The target is a bacterial zinc-binding protein: MNAPQKTDKSFPLVYSCSGCSSAAQTANKVAIVLDREHVAEMSCIAGVGGDVPKLVKVAKSGRPIIGIDGCALACVKNVLRRHGVEPAVWHELSQYEVEKIYGQDYDPENVAKVTAIVKESLSVLDC

The starting design was a 78-residue helical minibinder: SSEKLYKRIREKEVRMIYREIAAAKKIASSPESRRETRELLRLISNGESLPVVKAQFLRVLAAFERALRAKEASRQHN

The two are predicted to dock like this:
């Protein structure tokens, strides 16, 4: 057993935006990496946006939340706020020179950089 | 461009701030330092300018300094 089970409620939750631009795909890939490394548990922002009861309950569980948005429209942040939920850390990727380009996939170098920044921001959380 | 340069500088400064707080936290912390750190994270997340972020960072450092002084005073009286 190399890591604890993902059902451990002590893990932070991570939500990414779901668009098709390079910035949105970067946000999504970072969330997946954090989940696969057992740094966070990735949950479904579309379910929260659609008011799916089980997924809203998870978002409102009191677990620390990492929000990752690909652009200033802040879809993840806004979806969570509809339910009175605030991310413990929130990252909007245009602040890190991650370009929003339609029809283009993420750049692995951007994924690595943003993942490192998110982990650094998590290290300052008191939790 | 100057916007790209600003973003690179801000990114580097924010990452340095994260690392400094993580180090200070290992030495001492308090309800005050935790509260001030949460406010700093909020300002960074909202894209606030470096002067605004740095002003709050100084408040965070002051809170950590007070936490350390209180810890040292407690050891001297035991």
């Amino acid at each position: 057993m190399n890591a604890p089970q993902k059902t451990d409620k002590s893990f932070p939750l991570v939500y990414s935006c779901s668009g098709c631009s390079s910035a949105a795909q970067t946000a999504n890939k970072v969330a997946i990496v954090l989940d696969r490394e057992h740094v966070a548990e990735m949950s479904c922002i579309a379910g929260v946006g659609g008011d799916v009861p089980k997924l809203v309950k998870v978002a409102k569980s009191g677990r620390p939340i990492i929000g990752i948005d690909g652009c200033a429209l802040a879809c993840v942040k806004n979806v969570l706020r509809r339910h009175g939920v605030e991310p413990a850390v929130w990252h909007e990727l245009s602040q890190y020179e991650v370009e929003k380009i339609y029809g283009q996939d993420y750049d692995p170098e951007n994924v690595a950089k943003v993942t490192a920044i998110v982990k650094e921001s998590l290290s300052v959380l008191d939790c | 461009s100057s916007e790209k340069l600003y973003k690179r500088i801000r990114e580097k400064e924010v990452r340095m701030i994260y690392r400094e707080i993580a180090a200070a936290k290992k030495i001492a912390s308090s309800p005050e330092s935790r509260r001030e750190t949460r406010e700093l994270l909020r300002l960074i997340s909202n894209g606030e300018s470096l002067p605004v972020v740095k002003a709050q960072f100084l408040r965070v450092l002051a809170a950590f300094e007070r936490a350390l002084r209180a810890k040292e005073a407690s050891r001297q009286h035991n």

The binder's first helix lay along the target's Ser94 to Glu97 and its helix from Lys113 to Val124. The second helix reached the target's Lys77, Val89, Trp90 and Asp126. Residues named here with numbers of 77 or higher belong to the target, and the rest to the binder. All structures and binding effects below were computed, not measured.

## Step 1: positions 47, 53 and 60

With asparagine in place of Gly47, isoleucine in place of Val53 and threonine in place of Val60, predicted binding improved. Gly47, in a loop, had only grazed the target's Gln95. Asn47 rested against it and hydrogen-bonded to Glu92. The binder's Ser45 gained a backbone hydrogen bond to Lys77, while Arg10 lost its bond to Gln95.

Positions 53 and 60, in the third helix, made no lasting target contact, so asparagine's polar amide is the likeliest contributor, though it was not tested alone. All three mutations were carried forward.

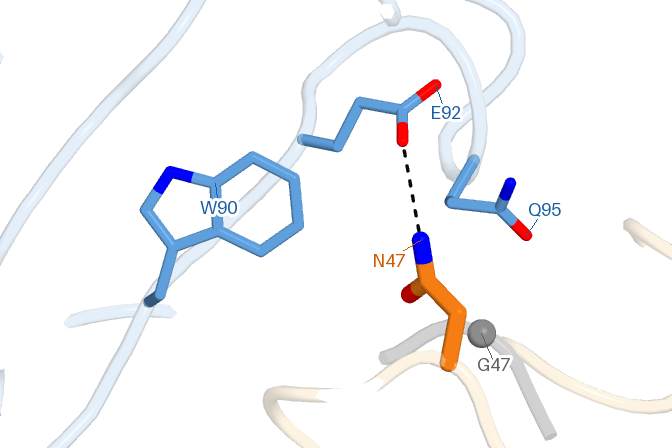
Asparagine in place of Gly47 near the target's Trp90, Glu92 and Gln95, with the old side chain gray, the new one orange and target residues blue. In every panel, a dashed line is a polar contact in that particular model; the text goes by what most predictions agree on, which may be fewer bonds.

## Step 2: positions 7, 25 and 37

Threonine in place of Lys7, glutamine in place of Lys25 and leucine in place of Thr37 made the design much less likely to bind, by the model. Lys25 had hydrogen-bonded to the target's backbone at Ser123 and Leu125, a helix end that suits a positive charge. Neutral Gln25 bonded to the Val124 backbone instead and touched Cys127.

Thr7 lost the bond to Ser94, and Ser45 lost its bond to Trp90. Leu37 sat more firmly against Val124, apparently without making up for these losses. The mutations were dropped.

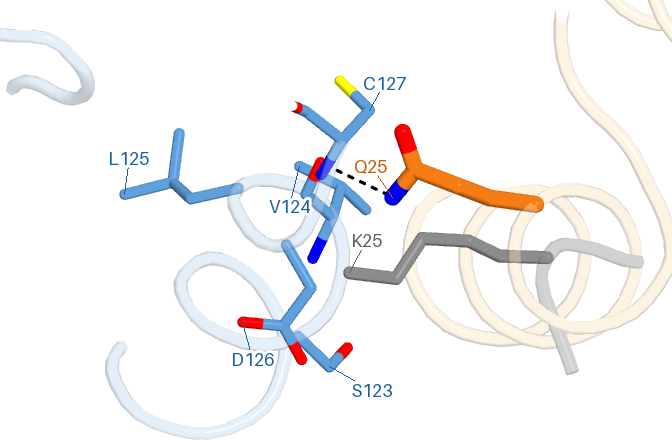
Glutamine in place of Lys25, with the target's Ser123 through Cys127.

## Step 3: position 54

Arginine in place of Lys54 left predicted binding essentially unchanged. This third-helix swap preserved the charge, and neither side chain had steady contact with the target. Lysine stayed.

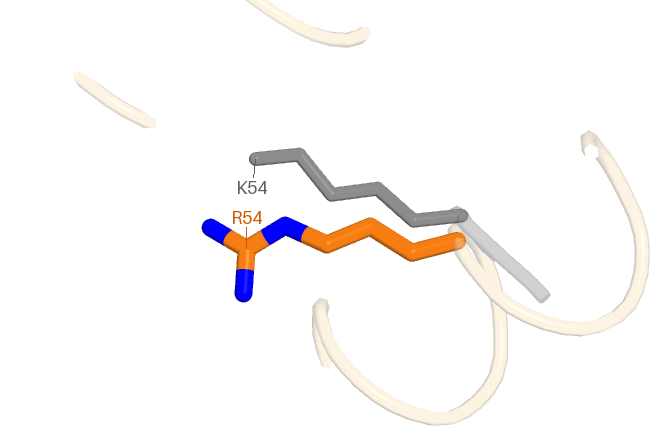
Arginine in place of Lys54, with no target residue close enough to draw.

## Step 4: positions 4, 18 and 45

Histidine in place of Lys4, glutamine in place of Tyr18 and phenylalanine in place of Ser45 sharply reduced predicted binding. The model could not place this variant reliably, and it was discarded. Tyr18 had lain against the target's His91, Glu120, Ser121 and Val124, while little Ser45 had bonded to Lys77 and the Trp90 backbone. Losing the ring or crowding the serine's spot could each explain the result.

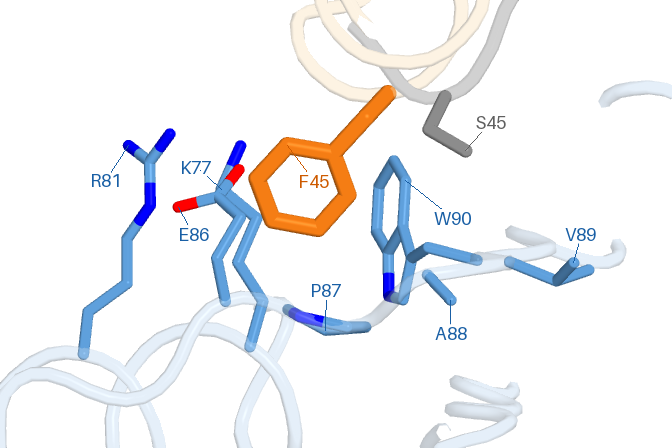
Phenylalanine in place of Ser45, near the target's Lys77, Arg81 and Glu86 through Trp90.

## Step 5: positions 4, 7 and 11

With alanine in place of Lys4, arginine in place of Lys7 and methionine in place of Glu11, the design was about as likely to bind, by the model. Arg7 preserved the hydrogen bond to the target's Ser94. Met11 still touched Tyr96 and Ile117, giving up the salt bridge to Lys113 but also removing a negative charge near Glu97. Those effects may have cancelled. Nothing was carried forward.

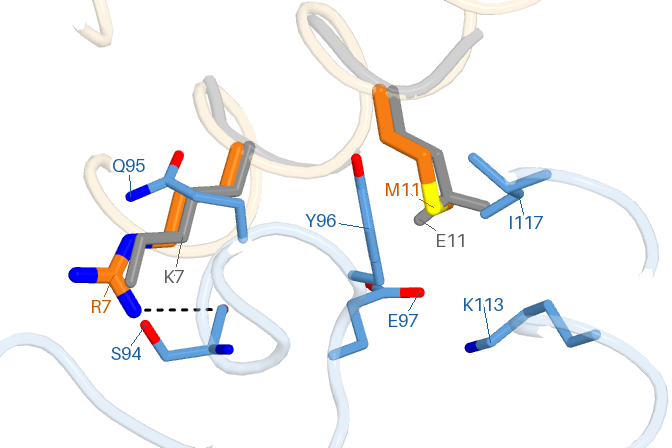
Methionine in place of Glu11 and arginine in place of Lys7, with the target's Ser94 through Glu97, Lys113 and Ile117.

## Step 6: positions 7, 41 and 47

Methionine in place of Lys7, tryptophan in place of Leu41 and threonine in place of Asn47 brought a large drop in predicted binding. No dependable complex emerged, and the set was dropped. Leu41, in the second helix, had nestled against the target's Val89 and Val124, where tryptophan may be too bulky. Threonine might also fall short of Asn47's partner, Glu92.

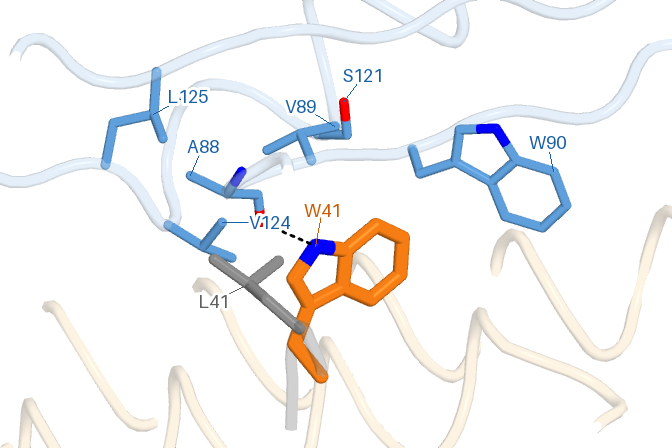
Tryptophan in place of Leu41, near the target's Val89, Trp90, Val124 and Leu125.

## Step 7: positions 4, 8 and 11

Glutamine in place of Lys4, methionine in place of Arg8 and aspartate in place of Glu11 left the binder far less likely to bind, by the model. Its placement was uncertain, and it was not kept. Methionine could not reproduce Arg8's salt bridge with the target's Glu97. Aspartate retained a negative charge near Glu97, probably with less reach toward Tyr96, Lys113 and Ile117.

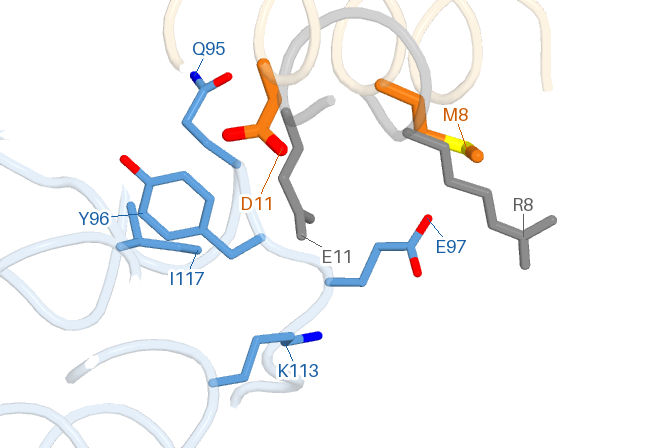
Aspartate in place of Glu11 and methionine in place of Arg8, with the target's Tyr96, Glu97, Lys113 and Ile117.

## Step 8: position 10

Tryptophan in place of Arg10 improved predicted binding. Since step 1, this first-helix arginine had only brushed the target's Gln95, whereas tryptophan settled against it. The broad, rigid ring probably covers that glutamine better than a flexible charged chain does. This became the best design so far.

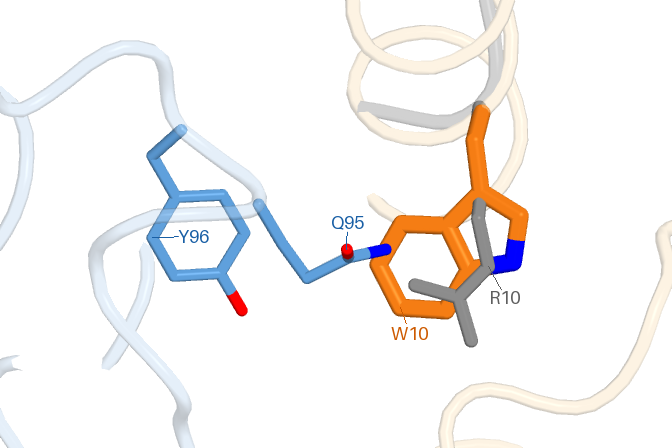
Tryptophan in place of Arg10, beside the target's Gln95 and Tyr96.

## Step 9: positions 7, 10 and 11

With histidine in place of Lys7, leucine in place of Trp10 and leucine in place of Glu11, predicted binding fell steeply. Leu10 had no steady hold on the target's Gln95, His7 lost the Ser94 bond, and Leu11 lost the Lys113 salt bridge. Farther away, Asn46 let go of Lys77 and Asn47 switched from Glu92 to Gln95. Step 5 had tolerated losing that salt bridge, so the other losses may matter more. The mutations were dropped.

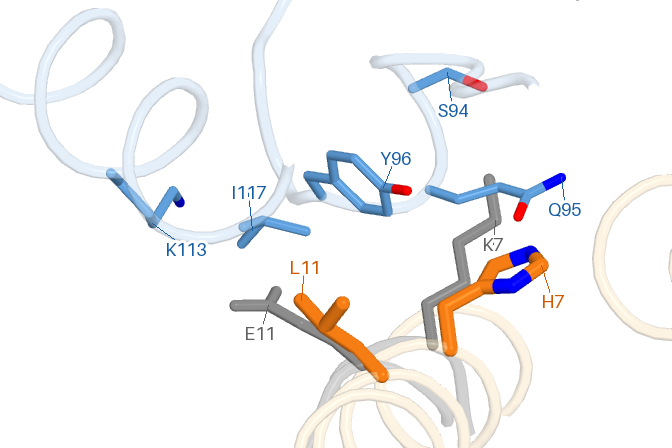
Leucine in place of Glu11 and histidine in place of Lys7, with the target's Ser94 through Tyr96, Lys113 and Ile117.

## Step 10: position 18

Histidine in place of Tyr18 greatly reduced predicted binding. This mutation alone left the model without a trustworthy complex. A smaller, more polar ring presumably cannot cover the target's Glu120, Ser121 and Val124 as tyrosine did, which could also explain step 4. Tyrosine stayed.

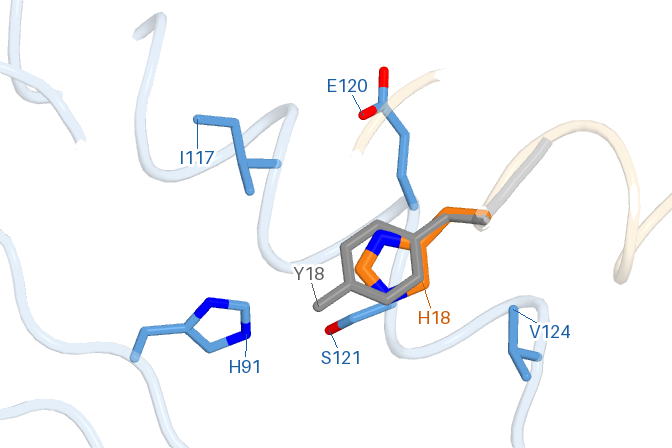
Histidine in place of Tyr18, laid onto the earlier design's pose, near the target's His91, Glu120, Ser121 and Val124.

## Step 11: position 4

Glutamine in place of Lys4 made no real difference to predicted binding. Both residues merely skimmed the target's Glu97, which suggests that step 7's drop came from positions 8 or 11. Lysine was retained.

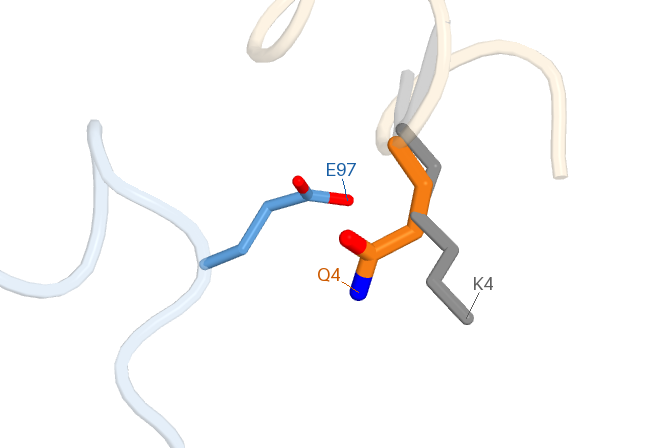
Glutamine in place of Lys4, near the target's Glu97.

## Step 12: positions 15, 18 and 25

Histidine in place of Arg15, lysine in place of Tyr18 and histidine in place of Lys25 gave a design much less likely to bind, by the model. It could not be positioned with confidence and was set aside. Mostly neutral histidine is a poor substitute for Arg15's salt bridge to the target's Glu120, or for Lys25's reach to the helix end. Given step 10, losing Tyr18 may have been enough.

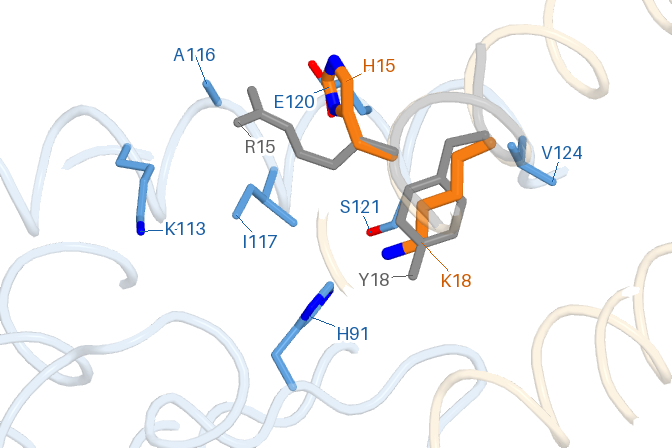
Lysine in place of Tyr18 and histidine in place of Arg15, laid onto the earlier design's pose, near the target's Ile117, Glu120 and Val124.

## Step 13: positions 4, 7 and 15

With glutamate in place of Lys4, isoleucine in place of Lys7 and leucine in place of Arg15, predicted binding was heavily reduced. The binder's position was unresolved, and nothing was kept. Leucine might preserve Arg15's contact with the target's Ile117, but cannot pair with Glu120. Removing three positive charges and adding a negative one probably suited this acidic stretch of the target poorly.

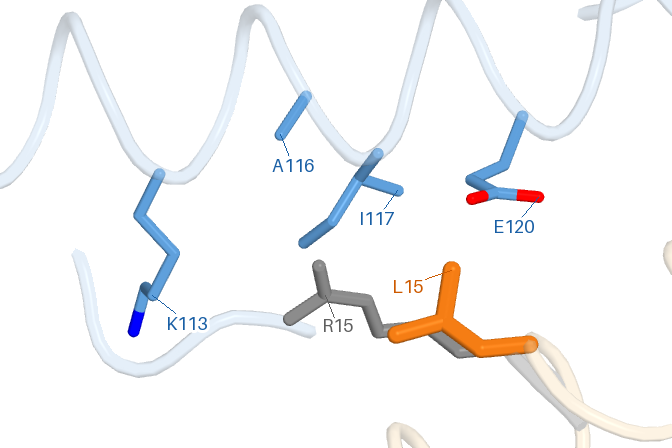
Leucine in place of Arg15, with the target's Lys113, Ala116, Ile117 and Glu120.

## Step 14: positions 10, 34 and 45

Leucine in place of Trp10, lysine in place of Arg34 and methionine in place of Ser45 lowered predicted binding by a wide margin. Leu10 scarcely reached the target's Gln95, while Lys34 still touched Asp126. Met45 leaned on Pro87 and Trp90 but lacked serine's hydrogen bonds. Leu41 also lost Val89, and Asn47 lost Glu92 and Gln95, hinting that the larger residue displaced the second helix. The set was dropped.

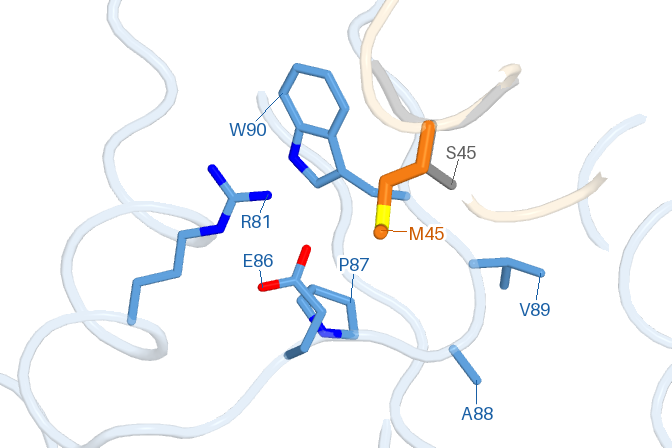
Methionine in place of Ser45, near the target's Arg81 and Glu86 through Trp90.

## Step 15: positions 21, 54 and 75

Valine in place of Ile21, tyrosine in place of Lys54 and glycine in place of Arg75 left predicted binding about level. Val21 kept the nonpolar contact with the target's Val124, and the two third-helix positions stayed off the interface. None was carried forward.

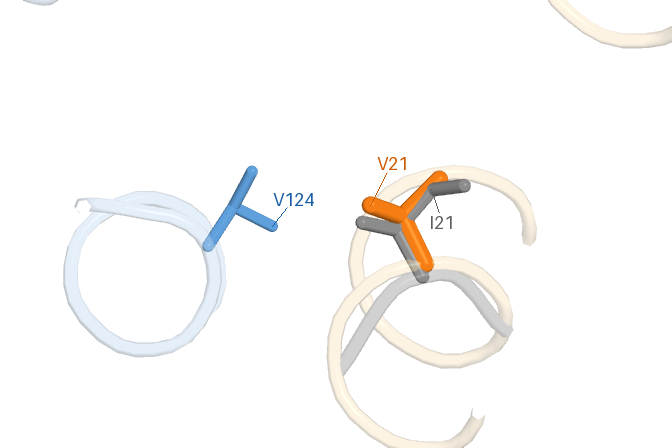
Valine in place of Ile21, beside the target's Val124.

## Step 16: position 7

With leucine in place of Lys7, predicted binding was roughly unchanged. Leucine gave up the hydrogen bond to the target's Ser94 but lay against Gln95 and Glu97. That bond therefore seems replaceable, and its loss is unlikely to explain steps 2 and 9 alone. Lysine stayed.

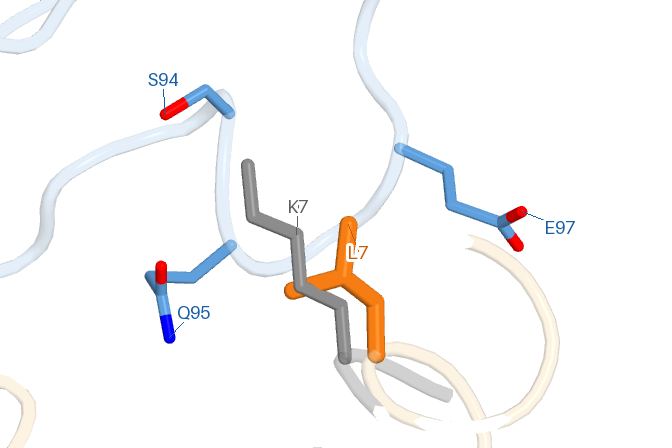
Leucine in place of Lys7, with the target's Ser94, Gln95 and Glu97.

## The final design and what the target favors

The best design overall came from step 8 and carried Trp10, Asn47, Ile53 and Thr60. By the model, it was far more likely to bind than the start, and its interface was predicted with confidence.

Final sequence: SSEKLYKRIWEKEVRMIYREIAAAKKIASSPESRRETRELLRLISNNESLPVIKAQFLRTLAAFERALRAKEASRQHN

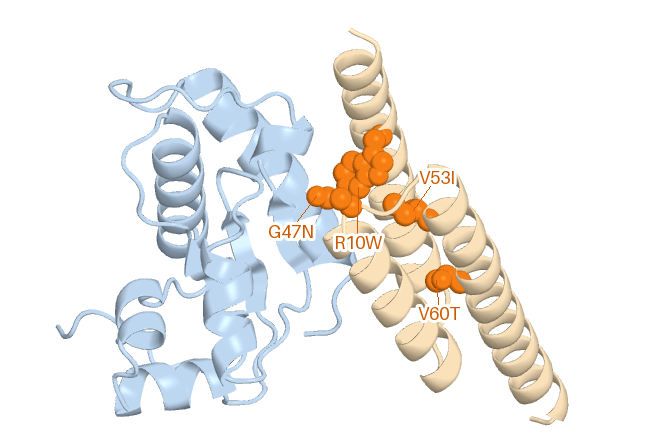
The final complex, with the target pale blue, the binder pale orange and side chains that differ from the start as orange spheres.

The clearest predictions favor large aromatic residues on the binder's first helix: tyrosine at 18 over the target's Glu120, Ser121 and Val124, and tryptophan at 10 against Gln95.

Evidence from combined mutations is less certain. It favors long positive side chains at 8, 15 and 25, facing Glu97, Glu120 and the helix end at Ser123 to Leu125. It also favors a medium nonpolar residue at 41 against Val89 and Val124, a small hydrogen-bonding one at 45 beside Trp90, and asparagine at 47 for Glu92.

Positions 4, 7, 11, 21, 54 and 75 each accepted at least one substitution with little predicted effect. The predictions argue against replacing either aromatic with something smaller, adding bulk at 41 or 45, and stripping positive charge from the residues that pair with the target's glutamates.